The site on this SRR1-like domain-containing protein from Trichoderma poses a mixed chemical problem. Aromatic rings, charges of both signs and stretches of loop backbone lie close together, so a binder has to cover nonpolar surface without stranding the polar groups around it. The binder here is a 121-residue nanobody. None of these designs has been made or tested, and all structures and binding effects are predictions.

Target sequence: MEDAAIAEMMAEIQQNPPEEEWTLVPVRKGKGGRPKPVPDPTDVKAILSQPTMRPRSILASSSKEAIAGQHFYILRDYKESRECRVLQALINVFKAEIKGSEDPITKAICLGIGSFDPDNGSWITKERTHMQFAAFSIILDELLIFQEPAFNESDAEFITSLGHEVVESPAAFDKVDSTTFVFGIHLYRDIYAQVFKNGEYPALFVGTGWNVWSNVSFRWTAEENHSLALLKAMETTHKRFPFPETPGKNIFYGTSIYWAST

Starting nanobody: QVQLVESGGGLVQAGGSLRLSCAASGFTDTIDYMAWYRQAPGKEREWVAAIDTRDDSTRYADSVKGRFTISRDNAKNTVYLQMNSLKPEDTAVYYCNVLAVGPRRKINYYWGQGTQVTVSA

The two are predicted to dock like this:
Amino acid sequence: MEDAAIAEMMAEIQQNPPEEEWTLVPVRKGKGGRPKPVPDPTDVKAILSQPTMRPRSILASSSKEAIAGQHFYILRDYKESRECRVLQALINVFKAEIKGSEDPITKAICLGIGSFDPDNGSWITKERTHMQFAAFSIILDELLIFQEPAFNESDAEFITSLGHEVVESPAAFDKVDSTTFVFGIHLYRDIYAQVFKNGEYPALFVGTGWNVWSNVSFRWTAEENHSLALLKAMETTHKRFPFPETPGKNIFYGTSIYWAST
Amino acid sequence: QVQLVESGGGLVQAGGSLRLSCAASGFTDTIDYMAWYRQAPGKEREWVAAIDTRDDSTRYADSVKGRFTISRDNAKNTVYLQMNSLKPEDTAVYYCNVLAVGPRRKINYYWGQGTQVTVSA
């Protein structure tokens, strides 16, 4: 169903390809001045209360059609890549192991994917979001749910035009159970702790693995120790494999795929 | 805009010392840690040492404990790696690494260009 909707959109775009919108052109300078320190990283309430939609920039904004055109070429190239072939081999492995379970995957949740239409117009930022969506859509394309406070109206329209759901933060965390696929690239460990907060681990998890946190974990508050203990515990109930990476890019650096094993 | 610039690499005899520096500039997000990694020819990049920017606590890979010391200068956003009692096995390109935490708890990894360390027997 979702592949068919994507195929219909891509066929339409192929007949009328967008003009040069996806070419790499820096559209703005970085923001001036050093900002003040960000809020305390353990203040989950303040972080999770950010709006799920943002006003569109008046500079070089992309429509949902432009986003779809950019995605078409990135997805096509990704599907032909070595890293995608490795990912597809991994999918065959964990689908065989999860399929033998009594709790099959019933939904997929994507956390914090970023905007396809970032305020600064950065192609590097756009490419990262497109590549993450490409990988997410290859892994499992059923019941896709997105939570990204950085989404603007064009982001949400693009996603919903494909038949997927967008929810406001923090609604997605309460949807996680042992039948869920969670995809959350490059989130700080306190967000992953929200995914695991009730002791229920997803059937499939893609995110920053314990192998990264264990190298850089030092003196922590009691709250941080709890977050890391939850991440470490997944090592005992899930198999882990490094997530395949695009050469020369750090889109999935430090990312692992974990799947429940019985 | 964000830059990590390593320096201090070079050629040294076994048993010698080198001090690497990495100057971090242009960061708008909170830096969580600063670290050193290394990559020898034909091998995977491996973690060497890290320093927590909140209290300067440090951690080391077993292969370098007692020989290497990571430190930083808070005022300059610069991290150092003092490497003593160098062995030929320490020959590698050394990379500065920073993890920064941005809005909505999104993390970014930053890497320097690397500096070559060669330890001759």

Numbering runs sequentially along each chain and follows no antibody scheme. Every change is in the nanobody, and each design is compared with the working design, the best so far.

## Design 1: R54L and I107L

With R54L in CDR2 and I107L in CDR3, the interface is predicted to bind far worse. R54 forms a salt bridge with target E224 and a hydrogen bond to the backbone of R219, whereas leucine finds no lasting partner. L107 keeps the backbone hydrogen bond to target H186, still lies along H186, L187 and Y188, and adds W213. Losing the arginine is the likelier cause, although the pose also shifts. Neither change is kept.

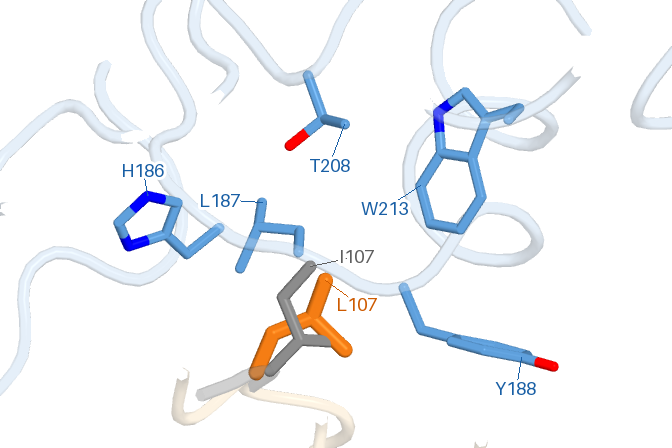
I107L beside target H186, L187, Y188 and W213, with the old side chain gray, the new one orange and the target's residues blue. Each close-up shows one of several predicted models, with close polar atoms joined by dashes; only those that persist from model to model count as bonds in the text.

## Design 2: D32K and Y33E

Predicted binding with D32K and Y33E, both in CDR1, worsens sharply. In the working design, D32 hydrogen-bonds to target Y188 and Y33 rests against V216. The variant cannot be placed reliably, so its contacts are unknown. Reversing one charge and replacing a ring with an acid may suit this partly nonpolar patch poorly, and both changes are dropped.

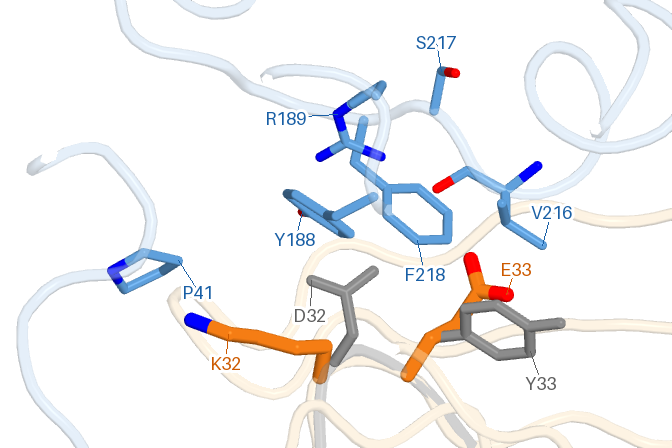
D32K and Y33E laid onto the earlier pose, near target Y188, R189, V216 and F218.

## Design 3: D55E and Y109F

Applied to the working design, D55E in CDR2 and Y109F in CDR3 are predicted to favor binding. D55 only grazes target R219, but in a shifted pose the longer glutamate lies against W220. F109 meets target H186, V212 and Y253 just as tyrosine does, which suggests that the ring matters more than its hydroxyl. Either change could supply the gain, and both enter the working design.

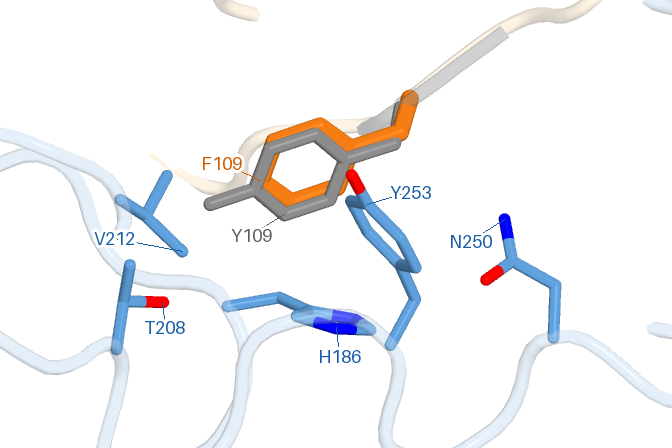
Y109F among target H186, V212 and Y253.

## Design 4: D52E and R54W

With D52E and R54W in CDR2, computed binding comes out weaker than for the working design. D52 touches target F218 and hydrogen-bonds to W220, while E52 lies against S217 and F218 and loses that bond. W54 meets target V38 and R219, giving up the arginine's contact with W220 and its salt bridge to E224. The new packing apparently fails to repay the lost polar pairings, so the pair is set aside.

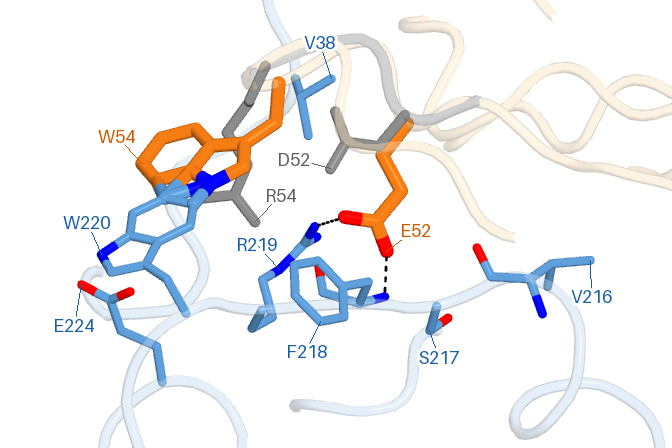
R54W and D52E near target V38, F218, R219, W220 and E224.

## Design 5: T28Y and R59Y

Introduced into the working design, T28Y in CDR1 and R59Y in CDR2 produce a large predicted loss in binding. As the pose shifts, position 28 trades target P35 for A46. Y59 still touches target F218 but lacks the arginine's hydrogen bond to the backbone of S214, and nanobody R54 loses contact with W220. The long, flexible donor at 59 may help locate CDR2. Both changes are discarded.

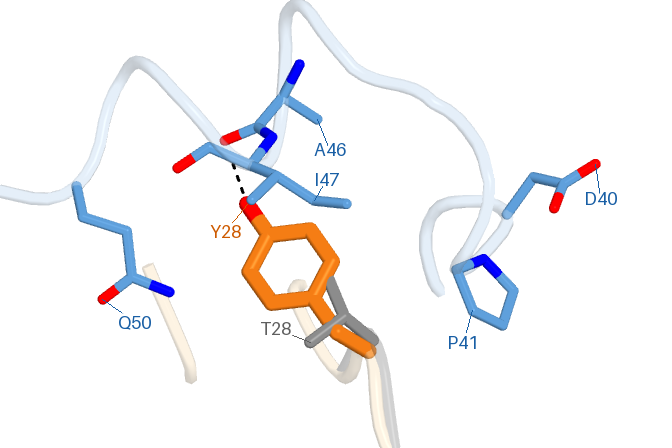
T28Y near target P41, A46 and I47, with the old binder laid onto the new pose.

## Design 6: D32Y and T58Y

D32Y in CDR1 and T58Y in CDR2 together favor binding in the model. Y32 stays against target Y188, although it forfeits the aspartate's hydrogen bond there and its salt bridge to R189. The pose shifts, and the neighboring nanobody Y33 now contacts Y188 and hydrogen-bonds to both Y188 and R189. Position 58 only brushes target F218 before and after. Better seating of the CDR1 rings is a plausible explanation, though neither change is isolated. Both are carried forward.

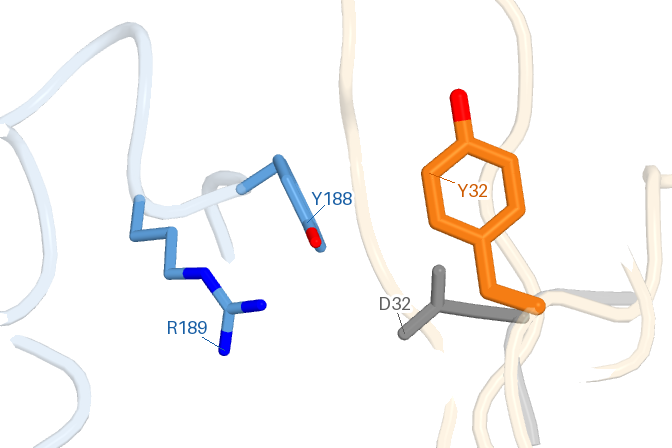
D32Y beside target Y188 and R189.

## Design 7: Y33Q and E55D

For the Y33Q and E55D variant, the modelled interface binds worse. Y33 spans target Y188, R189, V216 and F218, whereas glutamine retains only V216 and hydrogen-bonds to S217. E55 has no steady partner in the current pose, and D55 merely skims target R219 and W220. New hydrogen bonds seem a poor substitute for a ring that bridges the site. The working design stays as it is.

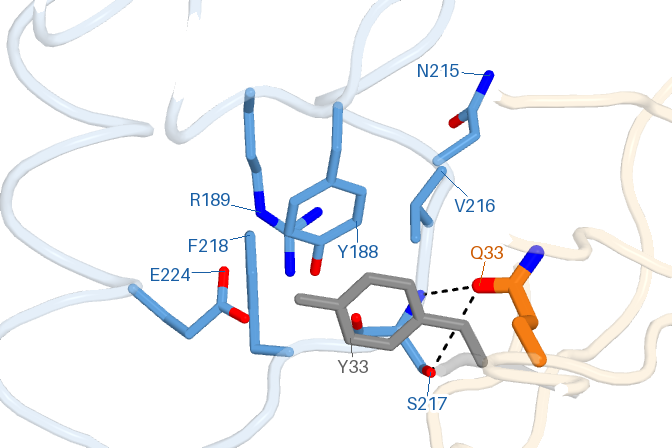
Y33Q near target Y188, R189, V216, S217 and F218.

## Design 8: R104K and F109Y

Binding with R104K and F109Y in CDR3 is predicted to worsen greatly, and no trustworthy pose emerges. R104 normally pairs with target E148 and lies across P149 and A150, while F109 meets H186, V212 and Y253. Tyrosine at 109 is compatible with the starting pose, which casts suspicion on the lysine. It keeps the charge but lacks arginine's broad, flat guanidinium group. Neither change is retained.

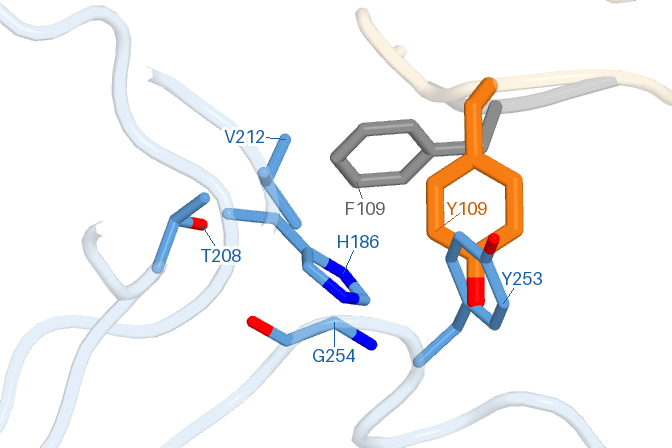
F109Y laid onto the earlier pose, among target H186, V212 and Y253.

## Design 9: Y32F and E55D

Applied to the working design, Y32F and E55D are predicted to disfavor binding strongly. F32 still touches target Y188, and D55 gains a salt bridge to R219. However, the pose shifts and nanobody Y33 loses its contacts with Y188 and its hydrogen bond to R189. That disruption may outweigh the new ion pair, though the contacts do not show which change triggers it. Both are dropped.

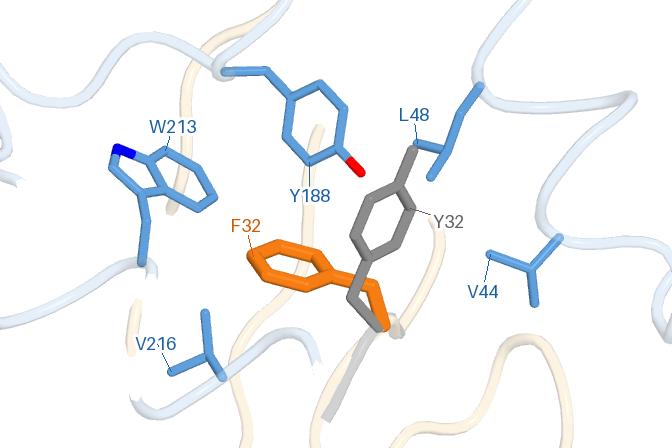
Y32F near target Y188, W213 and V216, with the old binder laid onto the new pose.

## Design 10: R59F and K106N

With R59F in CDR2 and K106N in CDR3, predicted binding comes out far weaker, and the nanobody's placement is uncertain. In the working design, R59 hydrogen-bonds to the backbone of target S217 and rests on F218, while K106 bonds to the backbone of G112 and I185. Phenylalanine cannot donate such a bond, and asparagine is probably too short to stand in for lysine. The pair is not kept.

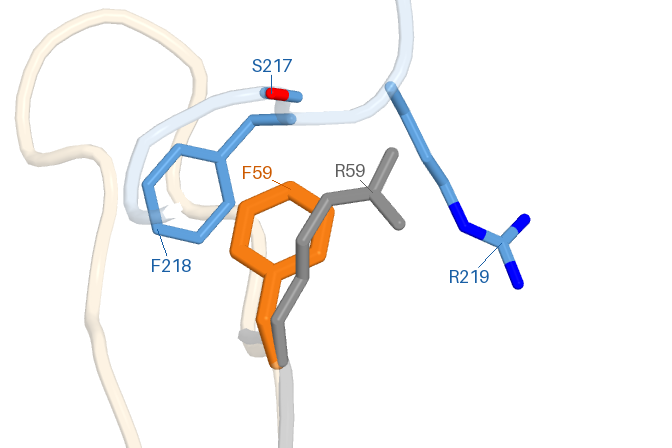
R59F laid onto the earlier pose, beside target S217, F218 and R219.

## Design 11: Y32N and Y58T

Introducing Y32N and Y58T produces a large loss in computed binding. N32 hydrogen-bonds to target Y188 in place of the ring contact, and position 58 remains marginal to F218. In the shifted pose, nanobody Y33 and D52 lose F218, and framework Y37 loses its hydrogen bond to target N215. The tyrosines may matter partly through how they seat their neighbors, and both stay in the working design.

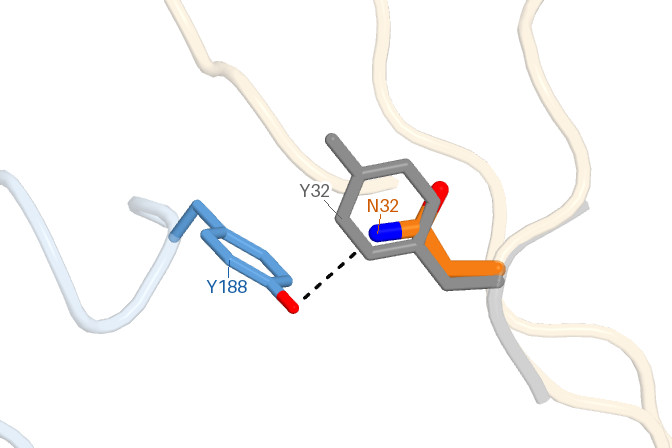
Y32N beside target Y188.

## Design 12: I51N and R105G

I51N in CDR2 and R105G in CDR3 strongly disfavor predicted binding. Position 51 hardly reaches target F218 with either residue. G105 preserves the backbone hydrogen bond to target Y188 but loses the arginine's packing against Y188 and I191 and its salt bridge to D190. Nanobody Y33 also lets go of Y188. The backbone bond alone seems insufficient, although I51N could also disturb the nanobody's own packing. Neither change goes forward.

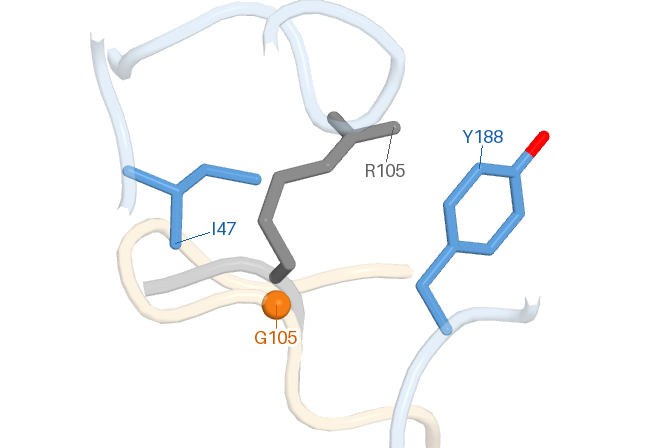
R105G near target I47 and Y188, with the old binder laid onto the new pose.

## Design 13: Y33R and R104G

For the Y33R and R104G variant, the interface is predicted to bind far worse. The nanobody adopts a different pose, in which R33 has no stable partner and G104 makes only glancing contacts. The ring between target Y188 and F218 and the salt bridge to E148 vanish together, so the loss cannot be assigned to either. Both changes are discarded.

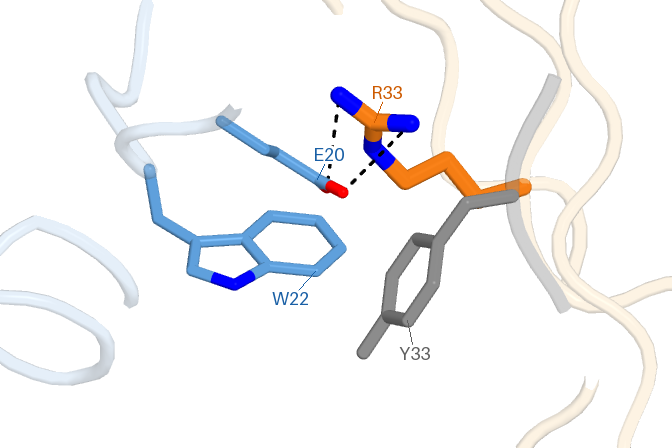
Y33R near target E20 and W22, with the old binder laid onto the new pose.

## Design 14: T28W and R59M

Modelled binding with T28W and R59M worsens markedly, leaving no dependable pose. T28 has no steady target contact in the working design. Methionine is long and flexible like R59, but it cannot donate the hydrogen bond to the backbone of target S217. This fits the other replacements at 59, though the bulky tryptophan may contribute too. The working design is unchanged.

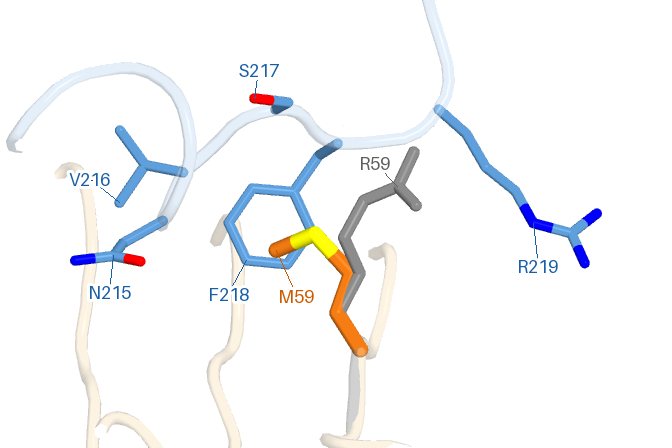
R59M laid onto the earlier pose, near target V216, S217, F218 and R219.

## Design 15: Y33D and R105Y

Applied to the working design, Y33D and R105Y are expected to disfavor binding heavily. Of the tyrosine's target partners, D33 keeps only V216. Y105 retains the backbone bond to target Y188 and reaches P39, D40, P41 and I47, but loses I191 and the D190 salt bridge. Nanobody R54 also parts from target E224. The added contacts apparently cannot replace those lost, and the pair is set aside.

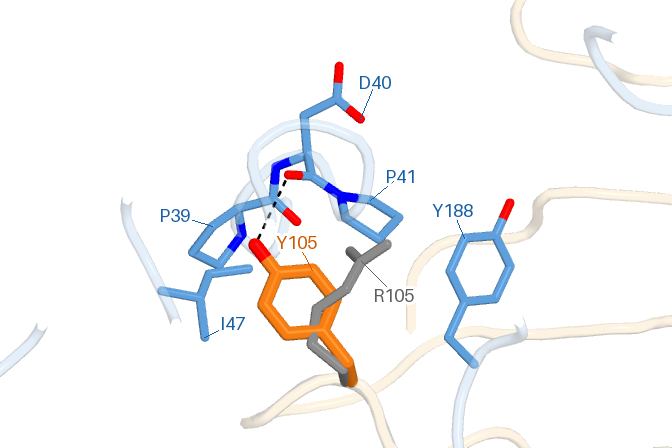
R105Y near target P39, D40, P41, I47 and Y188, with the old binder laid onto the new pose.

## Design 16: I31P and Y33F

With I31P and Y33F in CDR1, predicted binding comes out stronger than for the working design. F33 gives up the hydrogen bonds to target Y188 and R189 yet nestles against Y188, R189, V216 and F218, so the ring appears to be the essential part. Position 31 has no steady target contact with either residue. Proline may stiffen the loop, but its share of the gain is unknown. Both changes are carried forward.

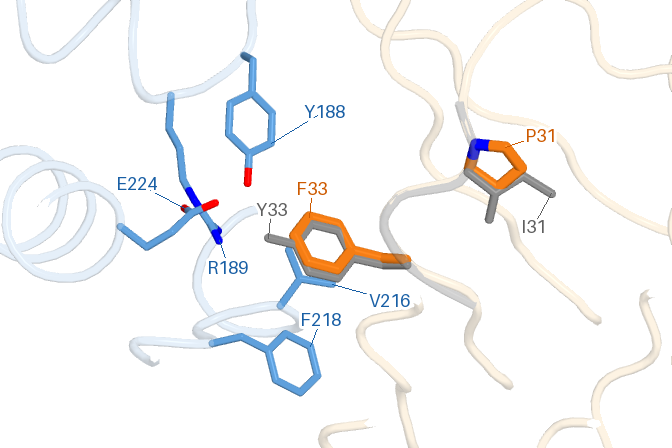
Y33F and I31P with target Y188, R189, V216 and F218.

## Design 17: Y58E and K106D

Introduced into the working design, Y58E and K106D produce a large predicted loss in binding, and the pose cannot be determined with confidence. Y58 only brushes target F218, whereas K106 hydrogen-bonds to the backbone of G112 and I185. Aspartate is short and cannot donate to backbone carbonyls, making it the likelier cause. Neither change is kept.

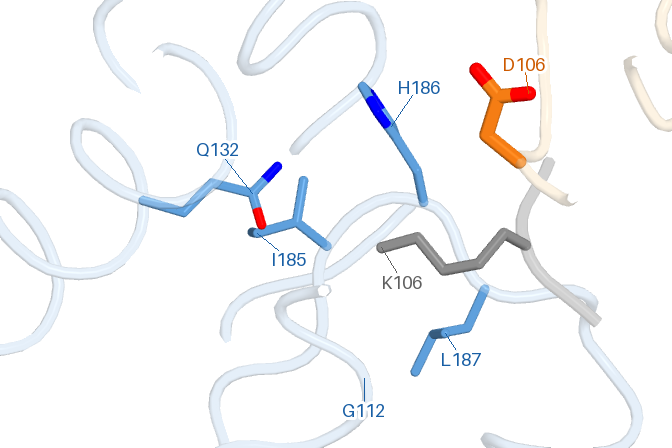
K106D laid onto the earlier pose, near target G112, I185, H186 and L187.

## The resulting nanobody

Design 16 is the best overall, carrying I31P, D32Y, Y33F, D55E, T58Y and Y109F. Its interface is confidently modelled, and it is predicted to bind far better than the start.

Final sequence: QVQLVESGGGLVQAGGSLRLSCAASGFTDTPYFMAWYRQAPGKEREWVAAIDTREDSYRYADSVKGRFTISRDNAKNTVYLQMNSLKPEDTAVYYCNVLAVGPRRKINFYWGQGTQVTVSA

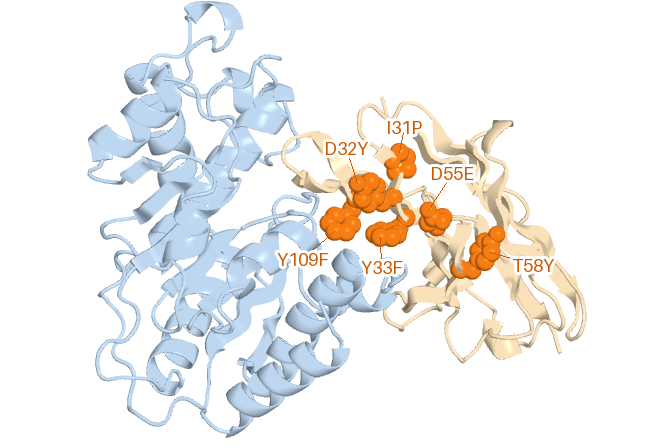
The whole final complex, with the target pale blue, the nanobody pale orange and the side chains that differ from the start as orange spheres.

## What the target wants

The predictions favor aromatic rings over the target's nonpolar patches: nanobody Y32 against Y188, F33 between Y188 and F218, and F109 against H186, V212 and Y253. Tyrosine also fits at 33 and 109, but every design with a charged or amide side chain at 33 loses ground.

They also favor keeping the long basic side chains. Nanobody R54, R104 and R105 pair with target E224, E148 and D190, respectively, while R59 and K106 donate hydrogen bonds to the target's backbone. The backbone of nanobody R105 and I107 should stay paired with target Y188 and H186, and the short acid D52 appears to suit W220. P31, E55 and Y58 accompany gains, but their individual roles are unresolved.

Because changes come in pairs, each preference is an inference. The predictions argue most consistently against removing the ring at 33, replacing those basic residues, or gaining new contacts at the expense of the ones around target Y188 and F218.